Biochemist: The target is a bacterial cytoplasmic protein: MDEFPFDPQLLKELVTTPMPYGKYAGHVIADIPEHYLMWMAREGMPKGKLGQLLGLMYEIRLNGLEPLLKPLR

The starting binder is a 123-residue nanobody, numbered sequentially along its chain: EVQLVESGGGLVQPGRSLTLSCAASGFKLGPYVAGWYRQAPGKQRELVAAIFLSQPNYADSVKGRFTISRDNAKNSIYLQMNSLRPEDTALYYCAKTKDVFQTTFSLEGVGYWGQGTQVTVSS

Predicted structure:
């Protein structure tokens, strides 16, 4: 009624979810270097949950917000 | 300087559609909850729709008719309003939360308001 709740689970998943393939397979998504995220953004992010996480991580790096992930590690 | 600038309001007939836009400047909107309130004359501001990351949420009165979306490259959010009714007539305000990654969007939690864009649905 007077407020909307939102689930922060995607932020926690950035620091817990490993990349399933590619050069950074096995690294958590939050640790993938910015230049690789930029390259993926230019080529097109994967569909589904993985693409949501990679797109979110790219957005965090564009905004210089990496320190806000520290409490979740 | 933080700004939220709404656009897209106007006078339309019932059953028609409008798209509202809200462009943010002076900061990156993406990590905030952002959304829309509306205020009809003589009424309090009421929550319409909001989006956090990729999660939309809607008031029951607009579900199925309105769609909120976000374009981070344009630092903007949008409200697609379909099947408009006279009861949707209001001043529509864009708003964002005070802090990044706040997980609740509420009147008390708004950190900044736009100037508003008028939507009038009338025959």
């Amino acid at each position: 009624m007077d407020e909307f709740p939102f689930d922060p689970q995607l932020l926690k998943e950035l620091v817990t979810t490993p990349m399933p393939y590619g050069k950074y397979a096995g690294h958590v998504i939050a640790d993938i270097p910015e230049h690789y995220l930029m390259w993926m953004a230019r080529e097109g992010m994967p569909k589904g949950k993985l693409g949501q996480l990679l797109g979110l991580m790219y957005e965090i790096r564009l905004n210089g917000l990496e320190p806000l992930l520290k409490p979740l590690r | 300087e933080v700004q939220l600038v709404e656009s897209g309001g106007g006078l339309v007939q019932p059953g028609r559609s409008l798209t509202l836009s809200c462009a943010a400047s002076g900061f990156k909107l993406g990590p905030y909850v952002a959304g829309w309130y509306r205020q009809a004359p003589g009424k309090q501001r009421e929550l319409v729709a909001a989006i956090f990351l990729s999660q939309p949420n809607y008031a029951d009165s607009v579900k199925g008719r309105f769609t909120i979306s976000r374009d981070n490259a344009k630092n903007s959010i949008y409200l697609q309003m379909n099947s408009l009714r006279p009861e949707d007539t209001a001043l529509y305000y864009c708003a964002k939360t005070k802090d990044v990654f706040q997980t609740t969007f509420s009147l008390e939690g708004v950190g900044y308001w736009g100037q508003g864009t008028q939507v009038t649905v009338s025959s």

How does it sit on the target?

Structural biologist: All the structures and outcomes here are computed predictions, untested by experiment. The nanobody grips a loop near the target's N terminus and reaches onto neighboring helices. Binder V33, L47, A50, F52, Q55 and N57 gather around the loop's aromatic pair, F4 and F6, while CDR3 hydrogen-bonds to their backbone. On the helices, binder P31, L53, V100 and F101 meet a leucine-rich surface. Each step starts from the incumbent, the best design so far.

Biochemist: What do L53Q and Y58D in CDR2 do to binding strength?

Structural biologist: Predicted binding strength decreases. Binder L53 rests against target L11 and L56, while binder Y58 only grazes target F4. The variant cannot be placed reliably, so its contacts are unknown. Polar glutamine may suit those leucines poorly, though either substitution could be responsible.

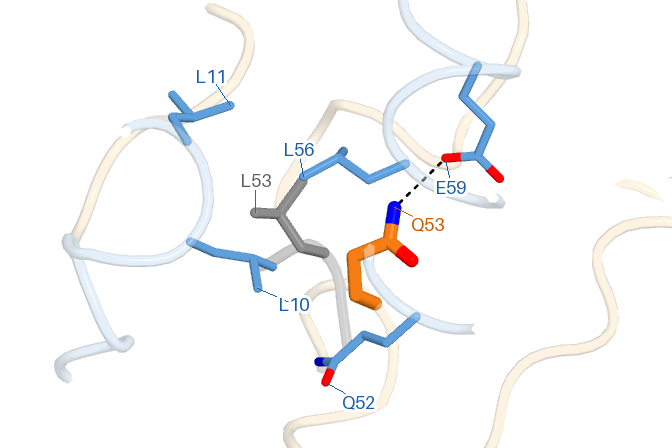
L53Q near target L11 and L56, with the old side chain gray, the new one orange and target residues blue. Here and below, any dashes link polar atoms that lie close in one sampled model; the text follows the consensus of the predictions, so the two can differ.

Biochemist: Does the variant with A50Y and F101Y bind more tightly than the incumbent?

Structural biologist: No, it is predicted to bind far less tightly. A50 in CDR2 sits against target F4 and F6, and F101 in CDR3 against target L11, I60 and L68. No dependable pose emerges. Tyrosine could crowd the first site or bring an unpartnered hydroxyl into the second.

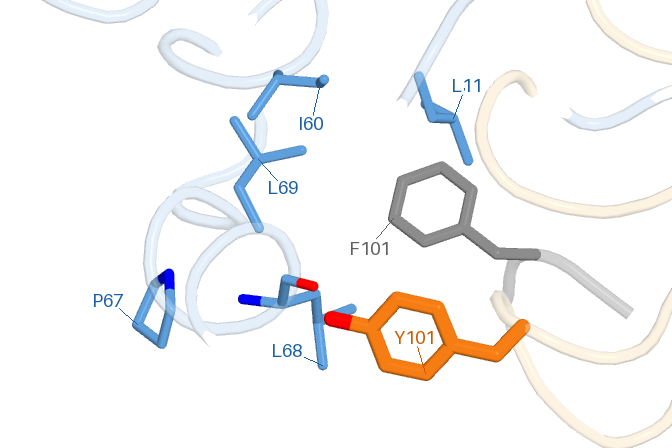
F101Y, overlaid on the earlier pose, near target L11, I60 and L68.

Biochemist: How does G30R in CDR1 look for binding?

Structural biologist: Poor; modelled binding deteriorates. The glycine has no consistent target contact and the variant's placement is uncertain, so contacts don't explain this.

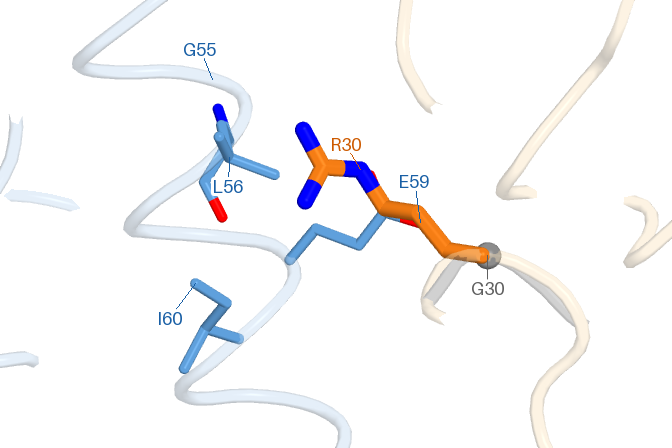
G30R, overlaid on the earlier pose, near target L56, E59 and I60.

Biochemist: What happens to affinity when N57L and F101W are introduced?

Structural biologist: Predicted affinity falls. N57 in CDR2 touches target F4 and F6 and hydrogen-bonds to the backbone of target P5. Leucine's side chain cannot make that bond, and tryptophan may be too bulky against the helices. Without a reliable pose, both explanations remain guesses.

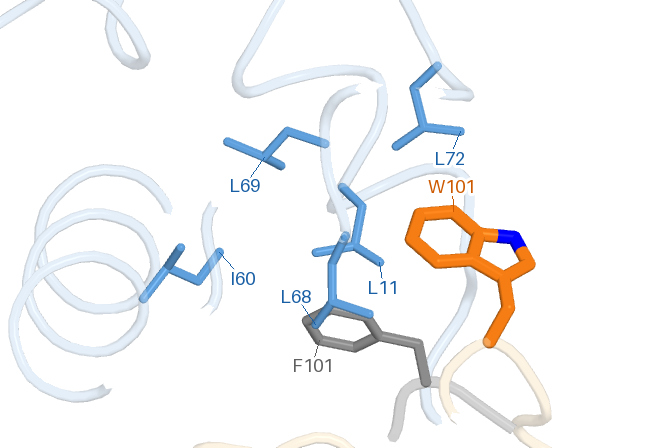
F101W near target L11, I60 and L68.

Biochemist: Is P31H in CDR1 worth it?

Structural biologist: Probably not; binding is predicted to fall. The proline contacts target L65, and where the histidine would lie is unclear. Its polar ring may be a poor partner for that leucine.

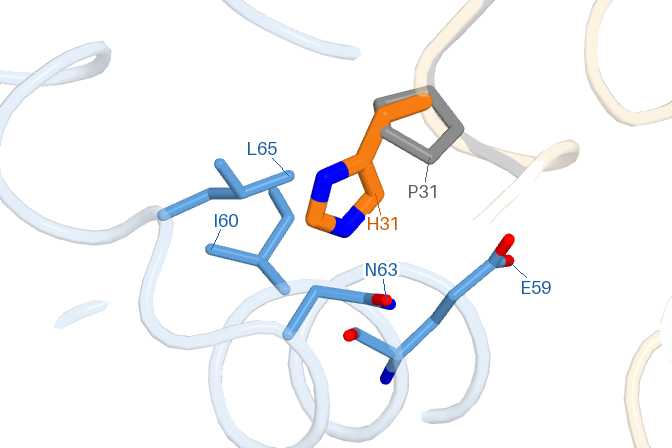
P31H, overlaid on the earlier pose, near target N63 and L65.

Biochemist: What is the impact of A50W on binding strength?

Structural biologist: Computed binding strength decreases sharply. The alanine's methyl group nestles against target F4 and F6, whereas the tryptophan variant has no convincing placement. Both steps that put a large ring here fare very badly, suggesting there is little spare room.

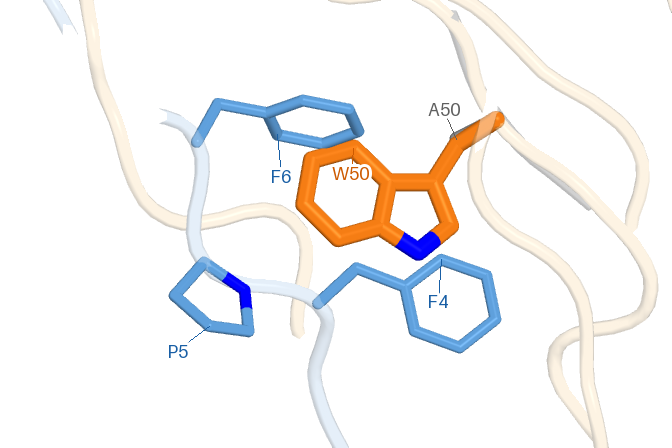
A50W, overlaid on the earlier pose, near target F4, P5 and F6.

Biochemist: Does the T103R variant hold the target more tightly than the incumbent?

Structural biologist: No, less tightly in the prediction. T103 in CDR3 leans on target P8 and shares a backbone hydrogen bond with target F6. Arginine's contacts are unresolved, but a long, charged side chain may suit these nonpolar neighbors poorly.

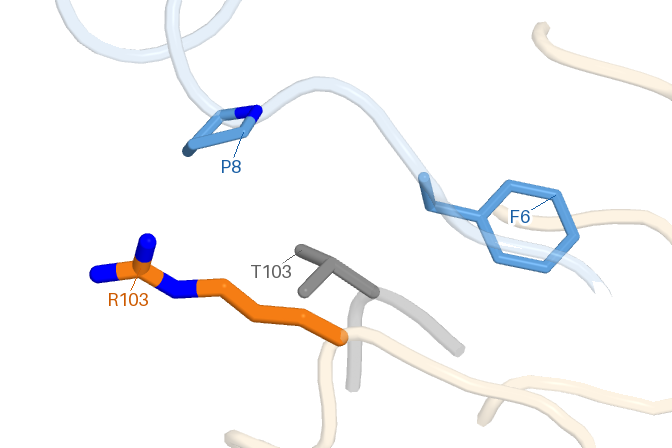
T103R near target F6 and P8.

Biochemist: How does F105M in CDR3 look?

Structural biologist: Poor; binding is expected to deteriorate. Binder F105 pairs with target F4 through a backbone hydrogen bond, which methionine could also make in principle. The variant's pose is uncertain, so I can only suggest that the ring helps seat this stretch of CDR3.

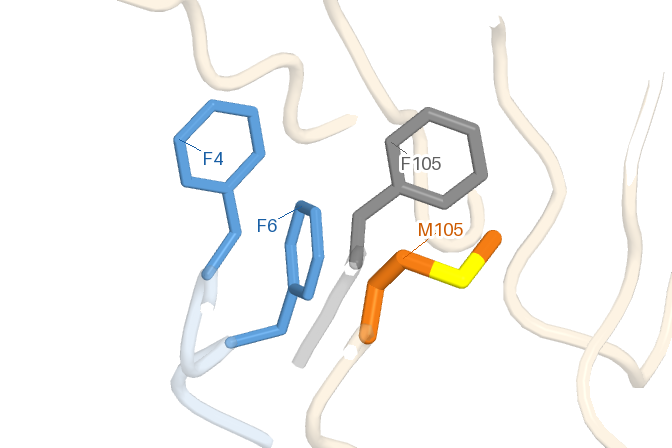
F105M near target F4 and F6.

Biochemist: What happens to affinity with F52Y and N57V, both in CDR2?

Structural biologist: Modelled affinity falls. Both original residues touch target F6, and the new arrangement is undetermined. Tyrosine adds a hydroxyl near a hydrophobic surface, while valine lacks the amide for bonding to the backbone of target P5. Either could matter.

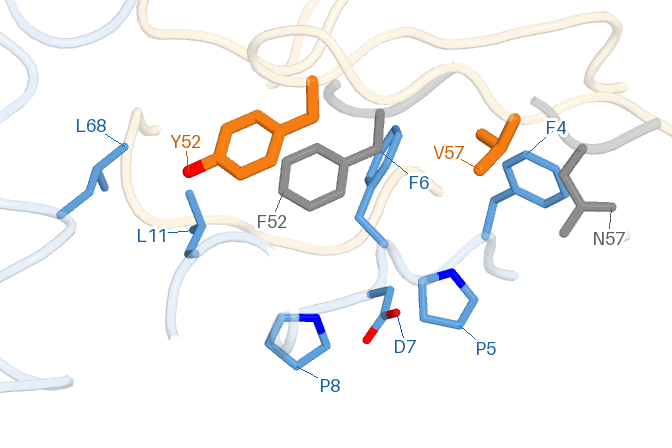
N57V and F52Y near target F4, P5, F6 and L11.

Biochemist: I'm thinking about Q55E with F105L. Worth it?

Structural biologist: Probably not; binding is predicted to fall steeply. Q55 in CDR2 lies along target F6 and D7 and hydrogen-bonds to the latter's backbone. Glutamate might be repelled by that aspartate, and binder position 105 again loses its ring. There is no trustworthy pose to check either idea against.

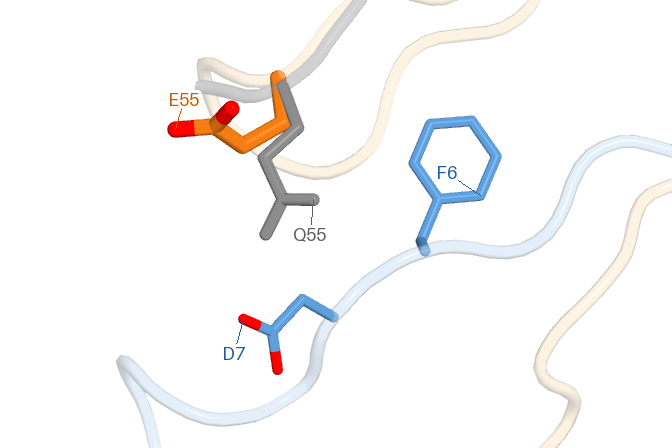
Q55E, overlaid on the earlier pose, near target F6 and D7.

Biochemist: How does L53G affect binding strength?

Structural biologist: Predicted binding strength decreases. The variant's position is unsettled, but glycine has no side chain to cover target L11 and L56. Together with the earlier glutamine step, this suggests that hydrophobic contact is useful here.

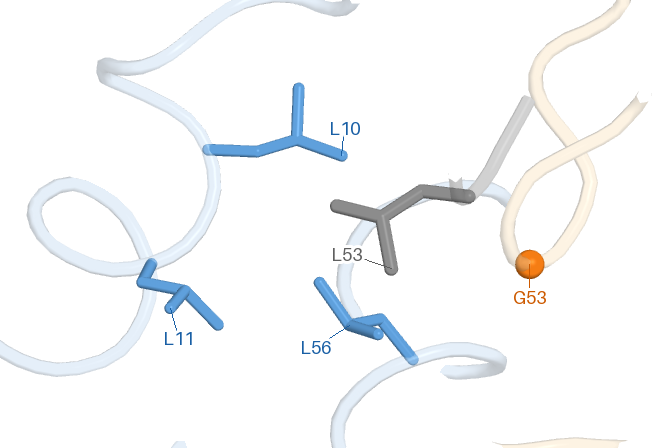
L53G near target L10, L11 and L56.

Biochemist: Do F52P and T103N give tighter binding than the incumbent's?

Structural biologist: No, computed binding is far weaker. Binder F52 and T103 both engage target F6, and their replacements cannot be located with confidence. Proline removes an aromatic ring and constrains the CDR2 backbone, while asparagine would put a polar amide near target P8. Their effects can't be separated.

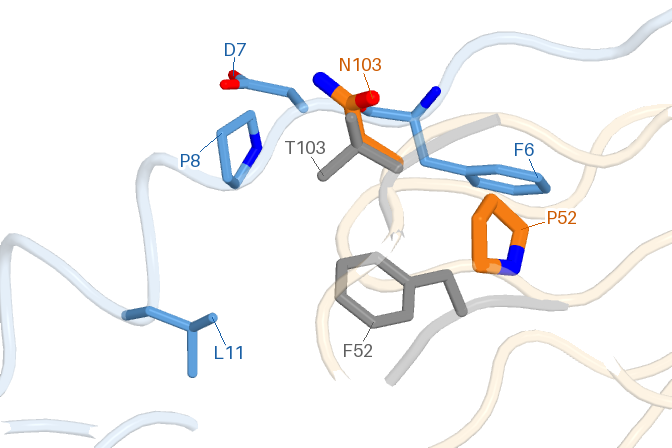
T103N and F52P, overlaid on the earlier pose, near target F6, P8 and L11.

Biochemist: How do I51A, Q55H and N57W look together in CDR2?

Structural biologist: Poor; predicted binding deteriorates. Binder I51 only brushes target F6, but Q55 and N57 both hydrogen-bond to the target loop's backbone. No clear pose is available. The new rings may disrupt those bonds, or trimming the isoleucine may loosen CDR2.

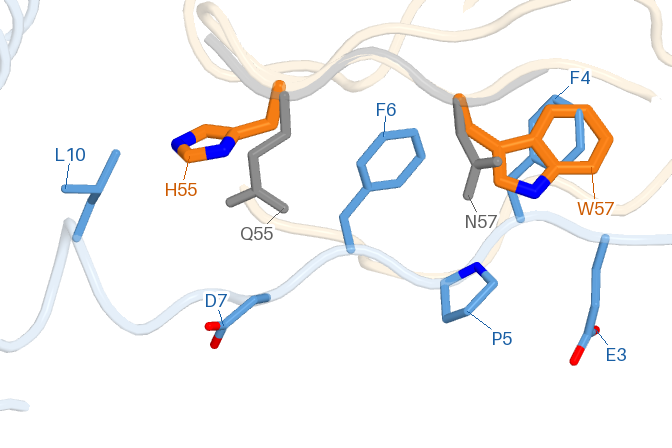
N57W and Q55H, overlaid on the earlier pose, near target F4, P5, F6 and D7.

Biochemist: What happens to affinity when F101L and T104V go into CDR3?

Structural biologist: Predicted affinity rises, and this variant becomes the incumbent. Where binder F101 meets target L11, I60 and L68, the leucine meets L68, P71 and L72. Binder V104 touches target E3 just as the threonine does, and binder T103 gains packing against target F6. The smaller, flexible leucine may fit the target's last helix better, though neither substitution is tested alone.

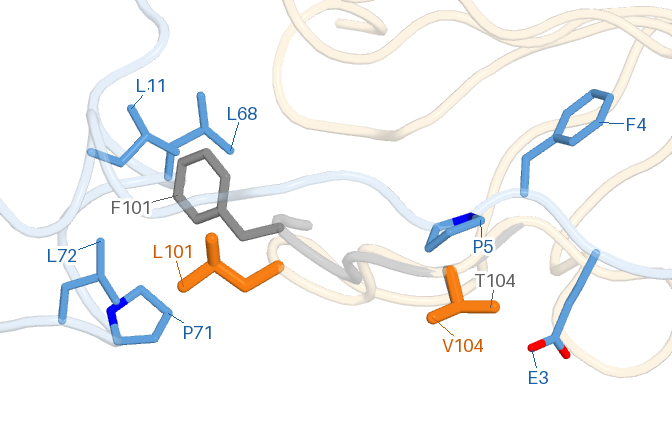
F101L and T104V near target E3, L68, P71 and L72, with the old binder overlaid on the new pose.

Biochemist: Is T103D worth adding to that?

Structural biologist: Probably not; a drop in binding is expected. The threonine now lies against both target F6 and P8, and the aspartate variant has no well-defined pose. Since arginine also fares worse, this site seems to disfavor charge of either sign.

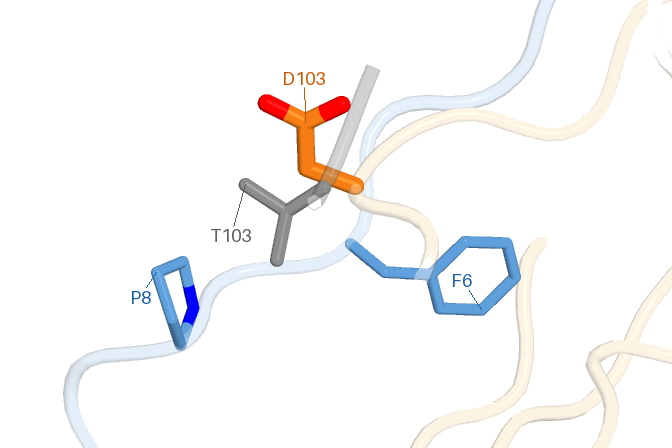
T103D near target F6 and P8.

Biochemist: What is the impact of L101F, T103L and V104T on binding strength?

Structural biologist: Modelled binding strength decreases. The restored F101 touches target P67 and L68 but misses P71 and L72, and binder P31 loses a contact it has with target L68 in the incumbent. Binder L103 keeps the backbone bond to target F6 and the contact with P8, but not the packing against F6. Binder T104 still meets target E3. This step undoes both incumbent substitutions, so it says little about T103L itself.

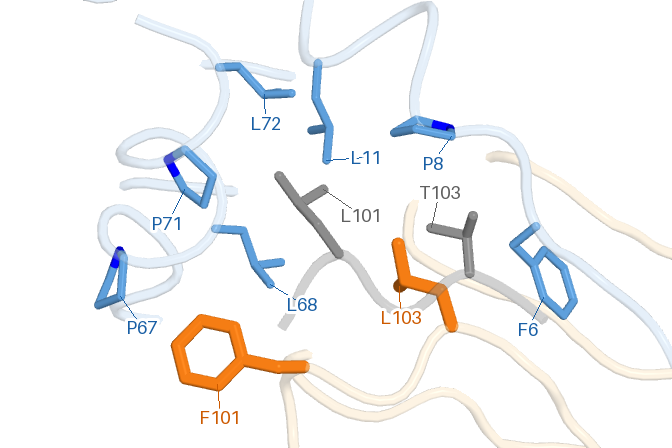
T103L and L101F near target F6, P8, P67 and L68.

Biochemist: With V100I, T103L and E108S in CDR3, does the nanobody bind more tightly than the incumbent?

Structural biologist: Yes, it is predicted to bind more tightly, and all three are carried forward. Binder V100 has by now no stable target contact, whereas isoleucine, one carbon larger, reaches target P67 and L68. Binder L103 retains the backbone bond and the packing against target F6 and P8, and framework L47 picks up target D2. Neither residue at binder position 108 makes a lasting contact. Added hydrophobic surface may help, as may shedding a negative charge given the target's acidic N terminus, but no single substitution can be credited.

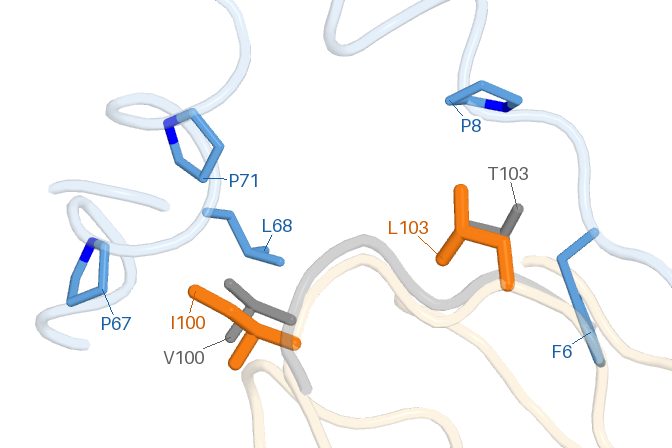
T103L and V100I near target F6, P8, P67 and L68.

Biochemist: How does P31L in CDR1 look for binding?

Structural biologist: Very promising: predicted binding improves greatly, making this the incumbent. The proline touches target L65 and L68; leucine keeps both and adds P67. Elsewhere, binder K28 gains contact with target G64, binder L53 with target L56, and framework N72 gains a hydrogen bond to target E59. Binder I100 gives up target P67, and binder F105 loses packing against target F4. Leucine plausibly covers this nonpolar patch better than compact proline or polar histidine, and a freer backbone may let CDR1 settle.

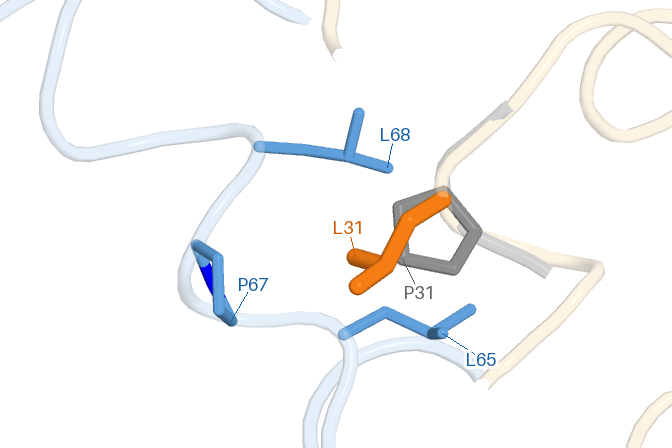
P31L near target L65, P67 and L68.

Biochemist: Which design is best overall?

Structural biologist: That one, which carries P31L, V100I, F101L, T103L, T104V and E108S. It is predicted to bind far better than the start, with a confidently modelled interface.

Its sequence is: EVQLVESGGGLVQPGRSLTLSCAASGFKLGLYVAGWYRQAPGKQRELVAAIFLSQPNYADSVKGRFTISRDNAKNSIYLQMNSLRPEDTALYYCAKTKDILQLVFSLSGVGYWGQGTQVTVSS

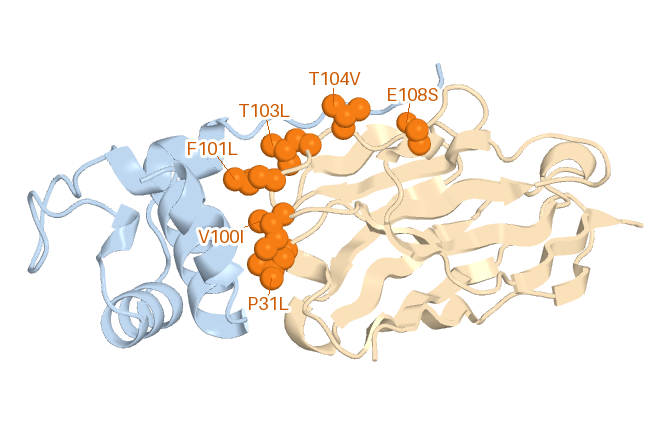
The final complex, with the target pale blue, the binder pale orange and side chains that differ from the start as orange spheres.

Biochemist: So what does this target want from a binder?

Structural biologist: On the helices, the predictions favor aliphatic side chains. The clearest case is binder L31 against target L65, P67 and L68, because that substitution is made alone. Binder I100 and L101 share target L68, with L101 extending to P71 and L72, though both arrive alongside other changes. Binder L53 covers target L11 and L56. Nearby, binder K28 hydrogen-bonds to the backbone of target N63 and G64, and binder N72 to target E59.

At the target's N-terminal loop, they favor a close fit around F4 and F6: a small alanine at binder position 50, phenylalanines at 52 and 105, and the amides of Q55 and N57 for bonding to the target backbone. Binder positions 103 and 105 supply backbone hydrogen bonds, and leucine at 103 and valine at 104 are compatible with that pairing.

The predictions argue against a large ring at binder position 50, charge at 103, arginine at 30, histidine at 31, glycine at 53 and methionine at 105. They also lean against replacing binder F52, Q55 or N57, or putting a larger aromatic at 101, although that evidence comes only from combined substitutions.